# Shaping a nanobody against PemK

The target is the growth inhibitor PemK from an unclassified Devosia, possibly just one domain of it. Its site combines strand residues, neighbouring loops and a short stretch of helix. The binder is a nanobody of 115 residues.

Target sequence: MKRGDIVTTAMQGDYGKPRPALIVQSDTFGETDSVMLLLITSTLERASLLRVDMAPSAANGLRKPSQVQIDRLMTTRRERIGPVVGTAGEQVMTEIDRQLLSFLSLEL

Starting nanobody: QVQLQESGGGLVQAGGSLRLSCAVSGITISKFYSYWYRQAPGKQRELVAIIYPKGYTDYADSAKGRFTISRDNTKNTVYLQMDNLKPEDTAVYYCNALDVYGEYWGQGTQVTVSS

Backbone model:
């Protein structure tokens, strides 16, 4: 499991329905008990500044048009994370990087 | 065709034990989040236990210390061992398996605990 992987995850505490999620934690922090991720939804919003589109593909493992939710940055314990279903790819991760920098006010 | 079939329910005296089984076909259960739920007459369905794809487990407060969820990947089966049963454990017990795109339920098995 590494940055850019798409995994299944369930919300802690409420035992909610599993959702796809994008690993955004740096690979240099691979020993943490929890991992930082962004949730992915198939409930699409048009023209949203907080959404990055992902079309389904064999590489990413998504089966529906989906969006990464930039404002749904969360941590989940590693033992509650399900299988890696695919990867987002370099172009998506570059856009995720830009959006996170802006969202968190970390721009140079 | 995905099928979840519960078994092992029945009538048991308070303080007794039962082991429920959920035999699964059509999916590989170790890739799914698996749950036991129960529903008593006149009550909402409630979570009892979860086993994660990686084998980690969580329990509702009412089940902690008395119930154990487990999975046999070679038999594609999820279990619920229920010990020290109480009359308030009387319910229909359902197994449930989810991944991102699939949600599957069994038909349920009756557990009745007499005082």

Every structure here, and every gain, loss or tie, is computed rather than measured. Numbering runs sequentially along each chain, without an antibody scheme.

At the outset, the binder's CDR1 lies across target T8–A10 and G16–P18, CDR2 faces target R78–P83, and CDR3 reaches target K17–P20, L62 and R63. Each candidate makes changes to the best binder so far, called the template.

## 1. K31T, Y33F, Y56A, G102S

Judged against the starting template, K31T, Y33F, Y56A and G102S confer improved predicted binding. In CDR1, Y33F gives up hydrogen bonds to the target backbone at T8, R80 and G82, but the ring rests against target T8–A10, P18 and G82. This suggests the patch suits a ring even without a hydroxyl. In CDR2, Y56A lets go of target R80 and keeps E79.

Binder T31 and S102 only graze the target, and binder E103 loses its salt bridge to target K17. No single change can take the credit, and all four enter the template.

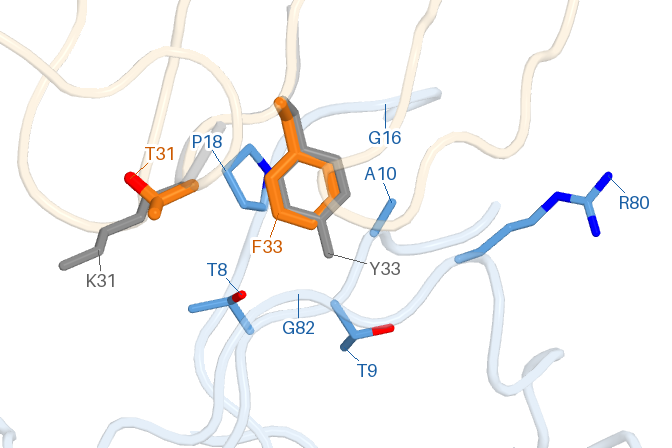
Y33F and K31T near target T8–A10, P18 and G82, with old side chains gray, new ones orange and target residues blue. Here and below, any dashes link polar atoms that lie close in one sampled model; only those that persist from model to model count as bonds in the text.

## 2. F33I, Y52Q, D99L, Y101K

With F33I, Y52Q, D99L and Y101K, the binder is predicted to bind far less readily. It has no reliable placement, so only the old contacts can guide us. The changes remove the rings that meet target T8–A10, R80 and L62–R63, while binder D99 only brushes target P18. Losing so much aromatic surface is a plausible cause. The template stands.

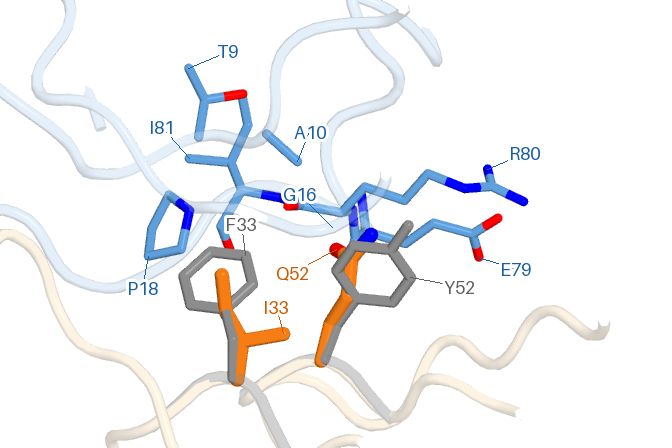
F33I and Y52Q, laid onto the earlier design's pose, near target T9, A10, P18 and R80.

## 3. A56G, Y59F, V100F, Y101F

In the presence of A56G, Y59F, V100F and Y101F, predicted binding appears greatly diminished. In CDR3, F100 reaches target L62 and V85 but leaves R19, perhaps because a ring is too bulky for valine's place. Binder F101 loses target L62 and the hydrogen bond to the R63 backbone. In CDR2, G56 hardly reaches target E79, and K54 loses its bond to the target R78 backbone. Nothing is kept.

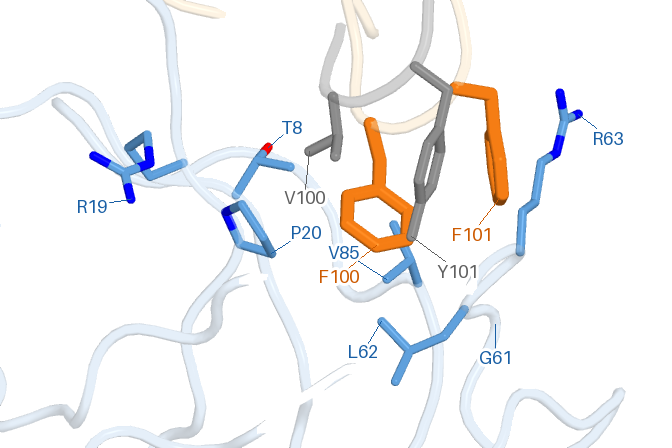
V100F and Y101F beside target R19, P20, L62, R63 and V85.

## 4. P53Q, A56E, L98E, D99I

One would expect the P53Q, A56E, L98E, D99I variant to bind far more weakly than the template. Its position on the target is uncertain. Binder P53 had rested against target G82 and P83, and binder L98 against target P18, surfaces with little to offer polar replacements. A56E may also set one acid beside another, target E79. The template is retained.

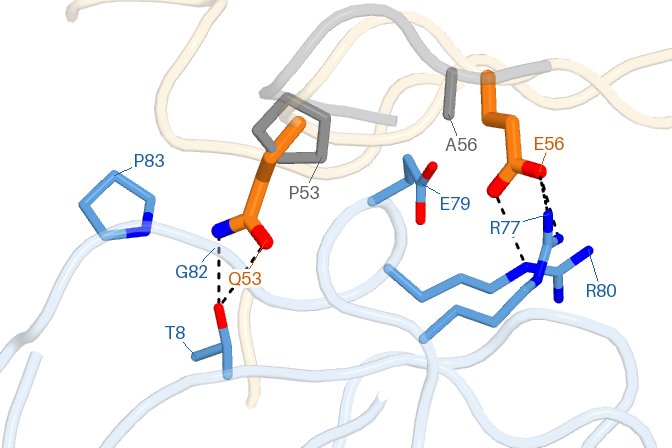
P53Q and A56E near target E79, R80, G82 and P83.

## 5. F33Y, P53W, D99V

Against the template, F33Y, P53W and D99V confer sharply diminished predicted binding, with no dependable pose. Tyrosine at binder position 33 was accommodated in the starting design, so suspicion falls on the other changes. Tryptophan may crowd proline's place against target G82 and P83, or losing aspartate may disturb CDR3. The candidate is dropped.

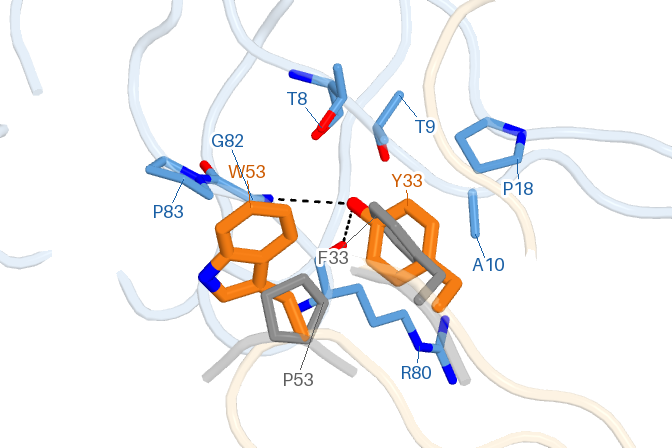
F33Y and P53W beside target T8–A10, G82 and P83.

## 6. Y59F, Y101F

Carrying Y59F and Y101F, the binder is predicted to bind less readily. Position 59 in CDR2 makes no lasting target contact in either form. Binder F101 touches target G61 and R63 but again lacks the R63 backbone hydrogen bond, making it the likelier cause. The drop is smaller than for candidate 3, suggesting that A56G, V100F or both added harm there. The template stays.

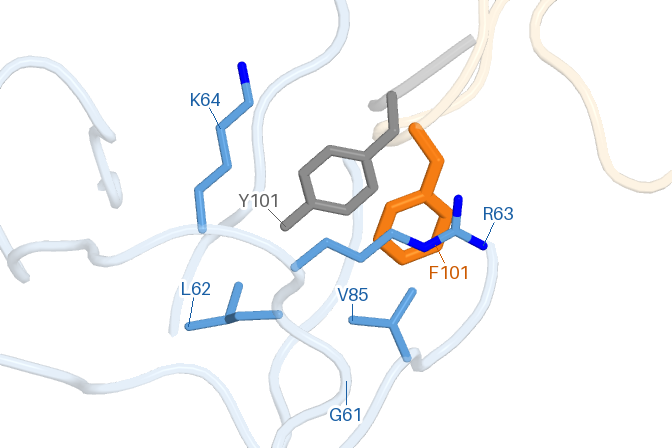
Y101F beside target G61, L62, R63 and K64.

## 7. T57S, L98A

In the presence of T57S and L98A, predicted binding appears enhanced. In CDR2, T57S gives up a faint touch on target R80. In CDR3, alanine still meets target P18 as leucine did, so a methyl group seems enough there. With no contact gained, the contacts do not explain the improvement. Both changes join the template.

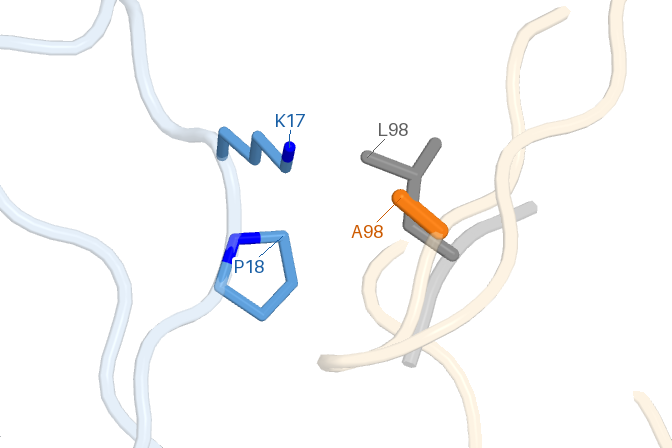
L98A beside target K17 and P18.

## 8. F33S, D99E, Y101V

The F33S, D99E, Y101V variant would be expected to bind far more weakly than the template. No trustworthy pose emerges. Serine is probably too small to cover the target patch under binder F33, and valine lacks tyrosine's reach along target R63 and K64. The milder D99E cannot be judged separately. None is carried forward.

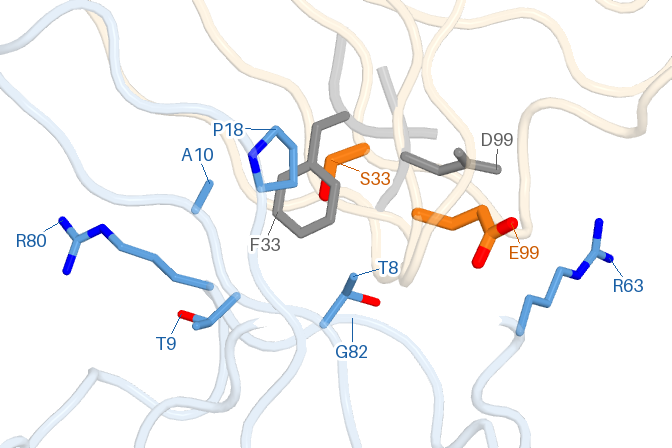
F33S and D99E with target T8–A10, P18, R63 and G82.

## 9. Y52K, D99Q

Judged against the template, Y52K and D99Q confer greatly diminished predicted binding. In CDR2, the lysine forms a salt bridge with target D14, but it also brings positive charge close to target R80, where tyrosine offered a neutral ring. Repulsion may outweigh both the bridge and new contacts from binder Y35, Y37 and N96 to target K17. Binder Q99 grazes target P18 as aspartate did. The template holds.

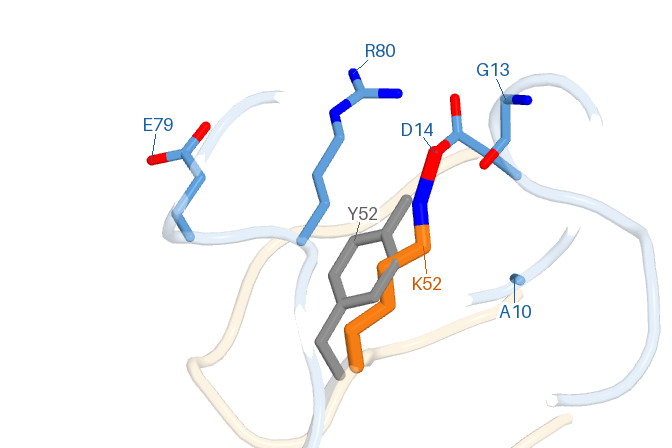
Y52K near target D14, E79 and R80.

## 10. F32Y, V100I, E103D

With F32Y, V100I and E103D, the binder is predicted to bind more readily. In CDR3, D103 forms a salt bridge with target K17 that the template's glutamate lacked, and N96 gains a hydrogen bond to the same lysine. Binder I100 keeps valine's contacts with target T8 and P18–P20, perhaps filling the space better. Position 32 in CDR1 stays out of contact. The pairing with K17 is an attractive explanation, though it is not isolated. All three changes enter the template.

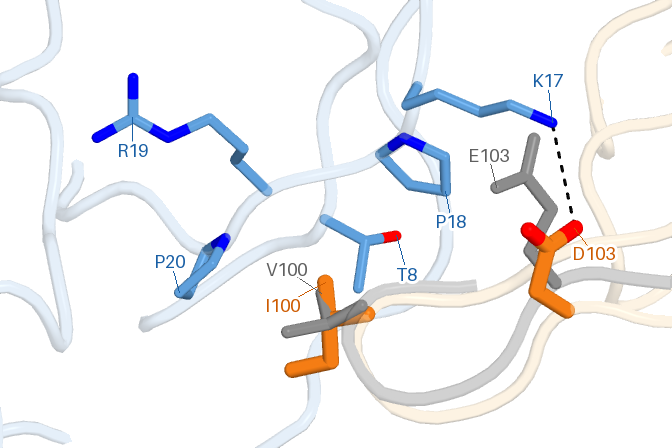
V100I and E103D beside target T8 and K17–P20.

## 11. Y52G, K54F, Y101R, D103E

In the presence of Y52G, K54F, Y101R and D103E, predicted binding appears much diminished. Binder G52 abandons target R80. Binder F54 spreads over target E79 and I81–P83 but loses the R78 backbone bond. Binder R101 bonds to the target G61 backbone while placing like charge beside R63. Since binder E103 keeps the bridge to target K17, the other changes are likelier causes. The template is unchanged.

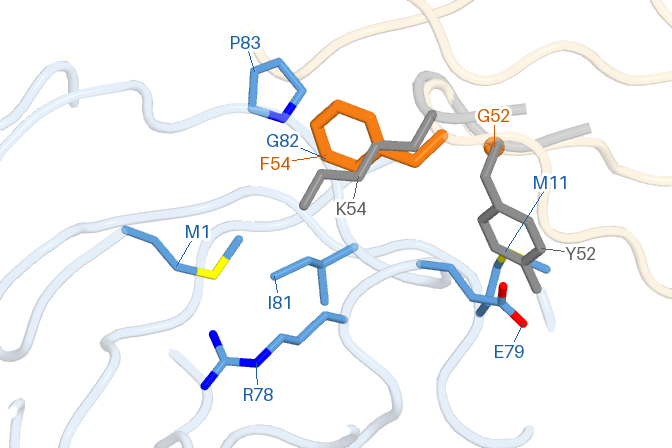
K54F and Y52G near target M11, R78, E79 and I81–P83.

## 12. F33S, D58W

One would expect the F33S, D58W variant to bind far more weakly than the template. The model cannot place it with confidence. F33S removes the ring lying across target T8–A10, and D58W removes the CDR2 acid paired with target R80. Either loss could matter, and both changes are discarded.

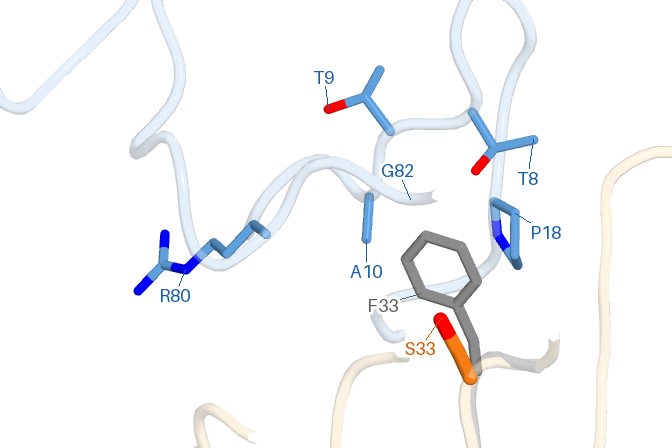
F33S beside target T8–A10, P18 and G82.

## 13. Y52R, A98R, Y101D

Relative to the template, Y52R, A98R and Y101D confer sharply diminished predicted binding, and the pose is unresolved. In the template's arrangement, binder R52 would face target R80, and binder R98 would lie near target K17 and P18. Both put positive charge by an already basic surface, while Y101D removes the ring along target L62–K64. The template remains.

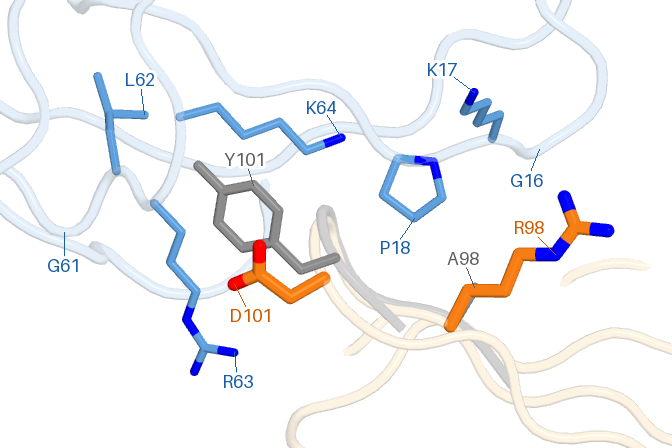
Y101D and A98R near target K17, P18 and L62–K64.

## 14. K54H, A56N, D58W

Bearing K54H, A56N and D58W, the binder is predicted to bind far less readily. In CDR2, H54 trades the backbone bond at target R78 for one at I81, and N56 still meets target E79. Binder W58 only skims target Q12 and R80, so the salt bridge is gone, and binder I100 slips off target P18. The lost bridge is a reasonable suspect, as in candidate 12. Nothing is adopted.

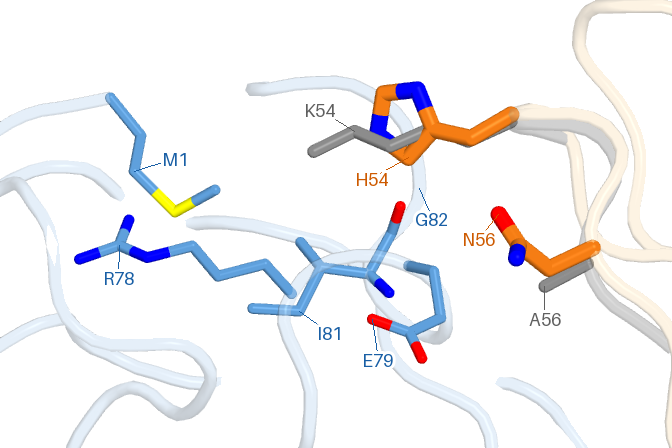
K54H and A56N beside target R78, E79 and I81.

## 15. F33Q, K54Y, I100S, Y101W

In the presence of F33Q, K54Y, I100S and Y101W, predicted binding appears greatly diminished. No convincing arrangement is found. Binder positions 33 and 100 both lose nonpolar bulk against target T8 and P18. The other changes replace the binder residues bonded to the target backbone at R78 and R63. Blame cannot be divided among them, and the template stays.

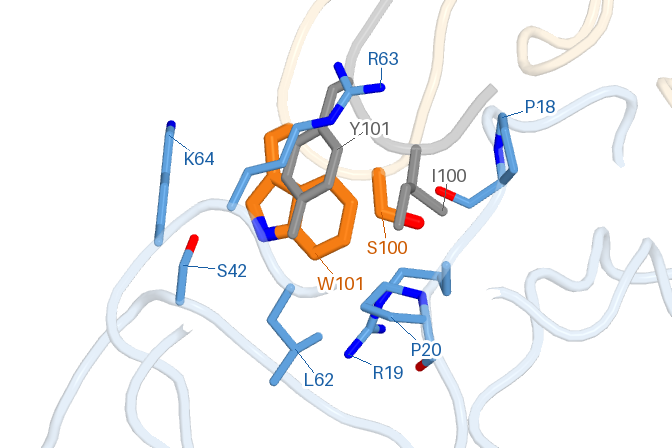
Y101W and I100S near target P18–P20 and L62–K64.

## 16. A56P, S57A

One would expect the A56P, S57A variant to bind about as tightly as the template. Proline meets target E79 as alanine did, and binder A57 makes only glancing contact with target R80. This part of CDR2 appears to tolerate either pair of compact residues. With no clear gain, the template is kept.

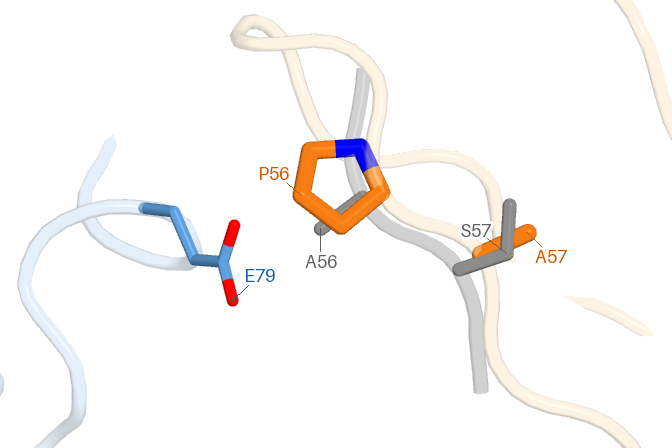
A56P and S57A with target E79.

## 17. A98L, Y101D

Judged against the template, A98L and Y101D confer greatly diminished predicted binding. Binder D101 gains a salt bridge to target R63 but loses its backbone bond and the contacts with target L62 and K64. Binder L98 touches target K17 and P18, while binder N96 and D103 lose K17 and I100 loses P18. A new charge pair apparently cannot repay these losses, although either change could cause them. Neither is kept.

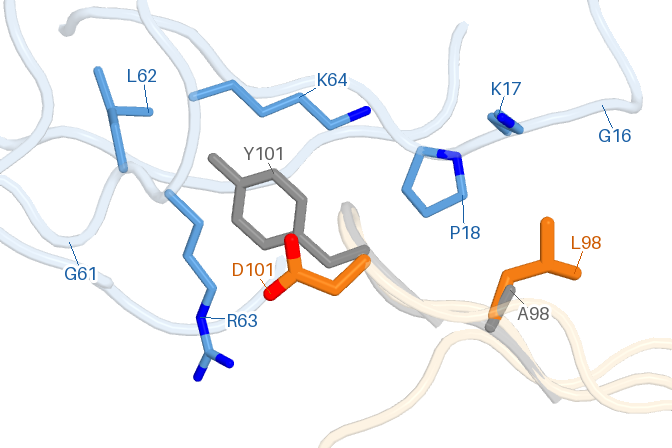
Y101D and A98L beside target K17, P18 and L62–K64.

## The resulting design

Candidate 10 is the best overall, carrying K31T, F32Y, Y33F, Y56A, T57S, L98A, V100I, G102S and E103D. It is predicted to bind far better than the starting nanobody, and its interface is modelled with confidence.

Final sequence: QVQLQESGGGLVQAGGSLRLSCAVSGITISTYFSYWYRQAPGKQRELVAIIYPKGASDYADSAKGRFTISRDNTKNTVYLQMDNLKPEDTAVYYCNAADIYSDYWGQGTQVTVSS

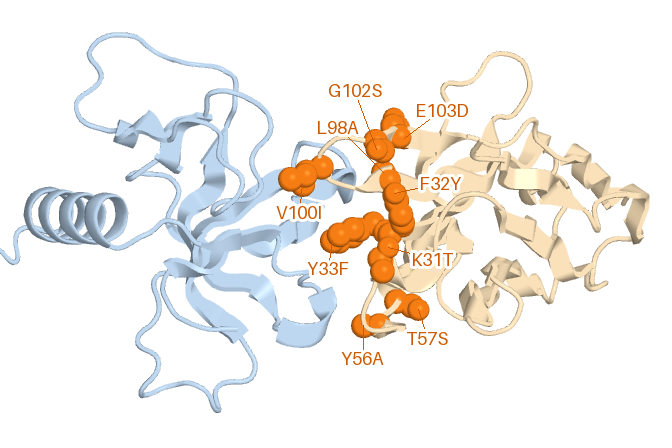
The whole final complex, with the target pale blue, the binder pale orange and side chains that differ from the start as orange spheres.

## What this target wants from a binder

The predictions favor a nonpolar centre: phenylalanine at binder position 33 over target T8–A10, P18 and G82, isoleucine or valine at 100 against target P18–P20, and alanine at 98. Around it, they favor binder Y52 against target R80, P53 against target G82 and P83, and a compact alanine or proline at 56. Binder Y101 lies along target L62–K64 and bonds to the R63 backbone, and every candidate replacing it fares worse.

The preferred polar contacts pair binder D58 with target R80, and binder D103 and N96 with target K17. Binder K54 and Y35 bond to the target backbone at R78 and G16. Binder D99 has little contact, yet it is prudent to keep because every candidate changing it loses ground.

The predictions disfavor positive charge near target R80 or R63, small or polar residues at binder position 33, large rings at 53, 58 or 100, and giving up a well-seated tyrosine for a salt bridge. Because the changes always come in groups, each of these preferences remains an inference.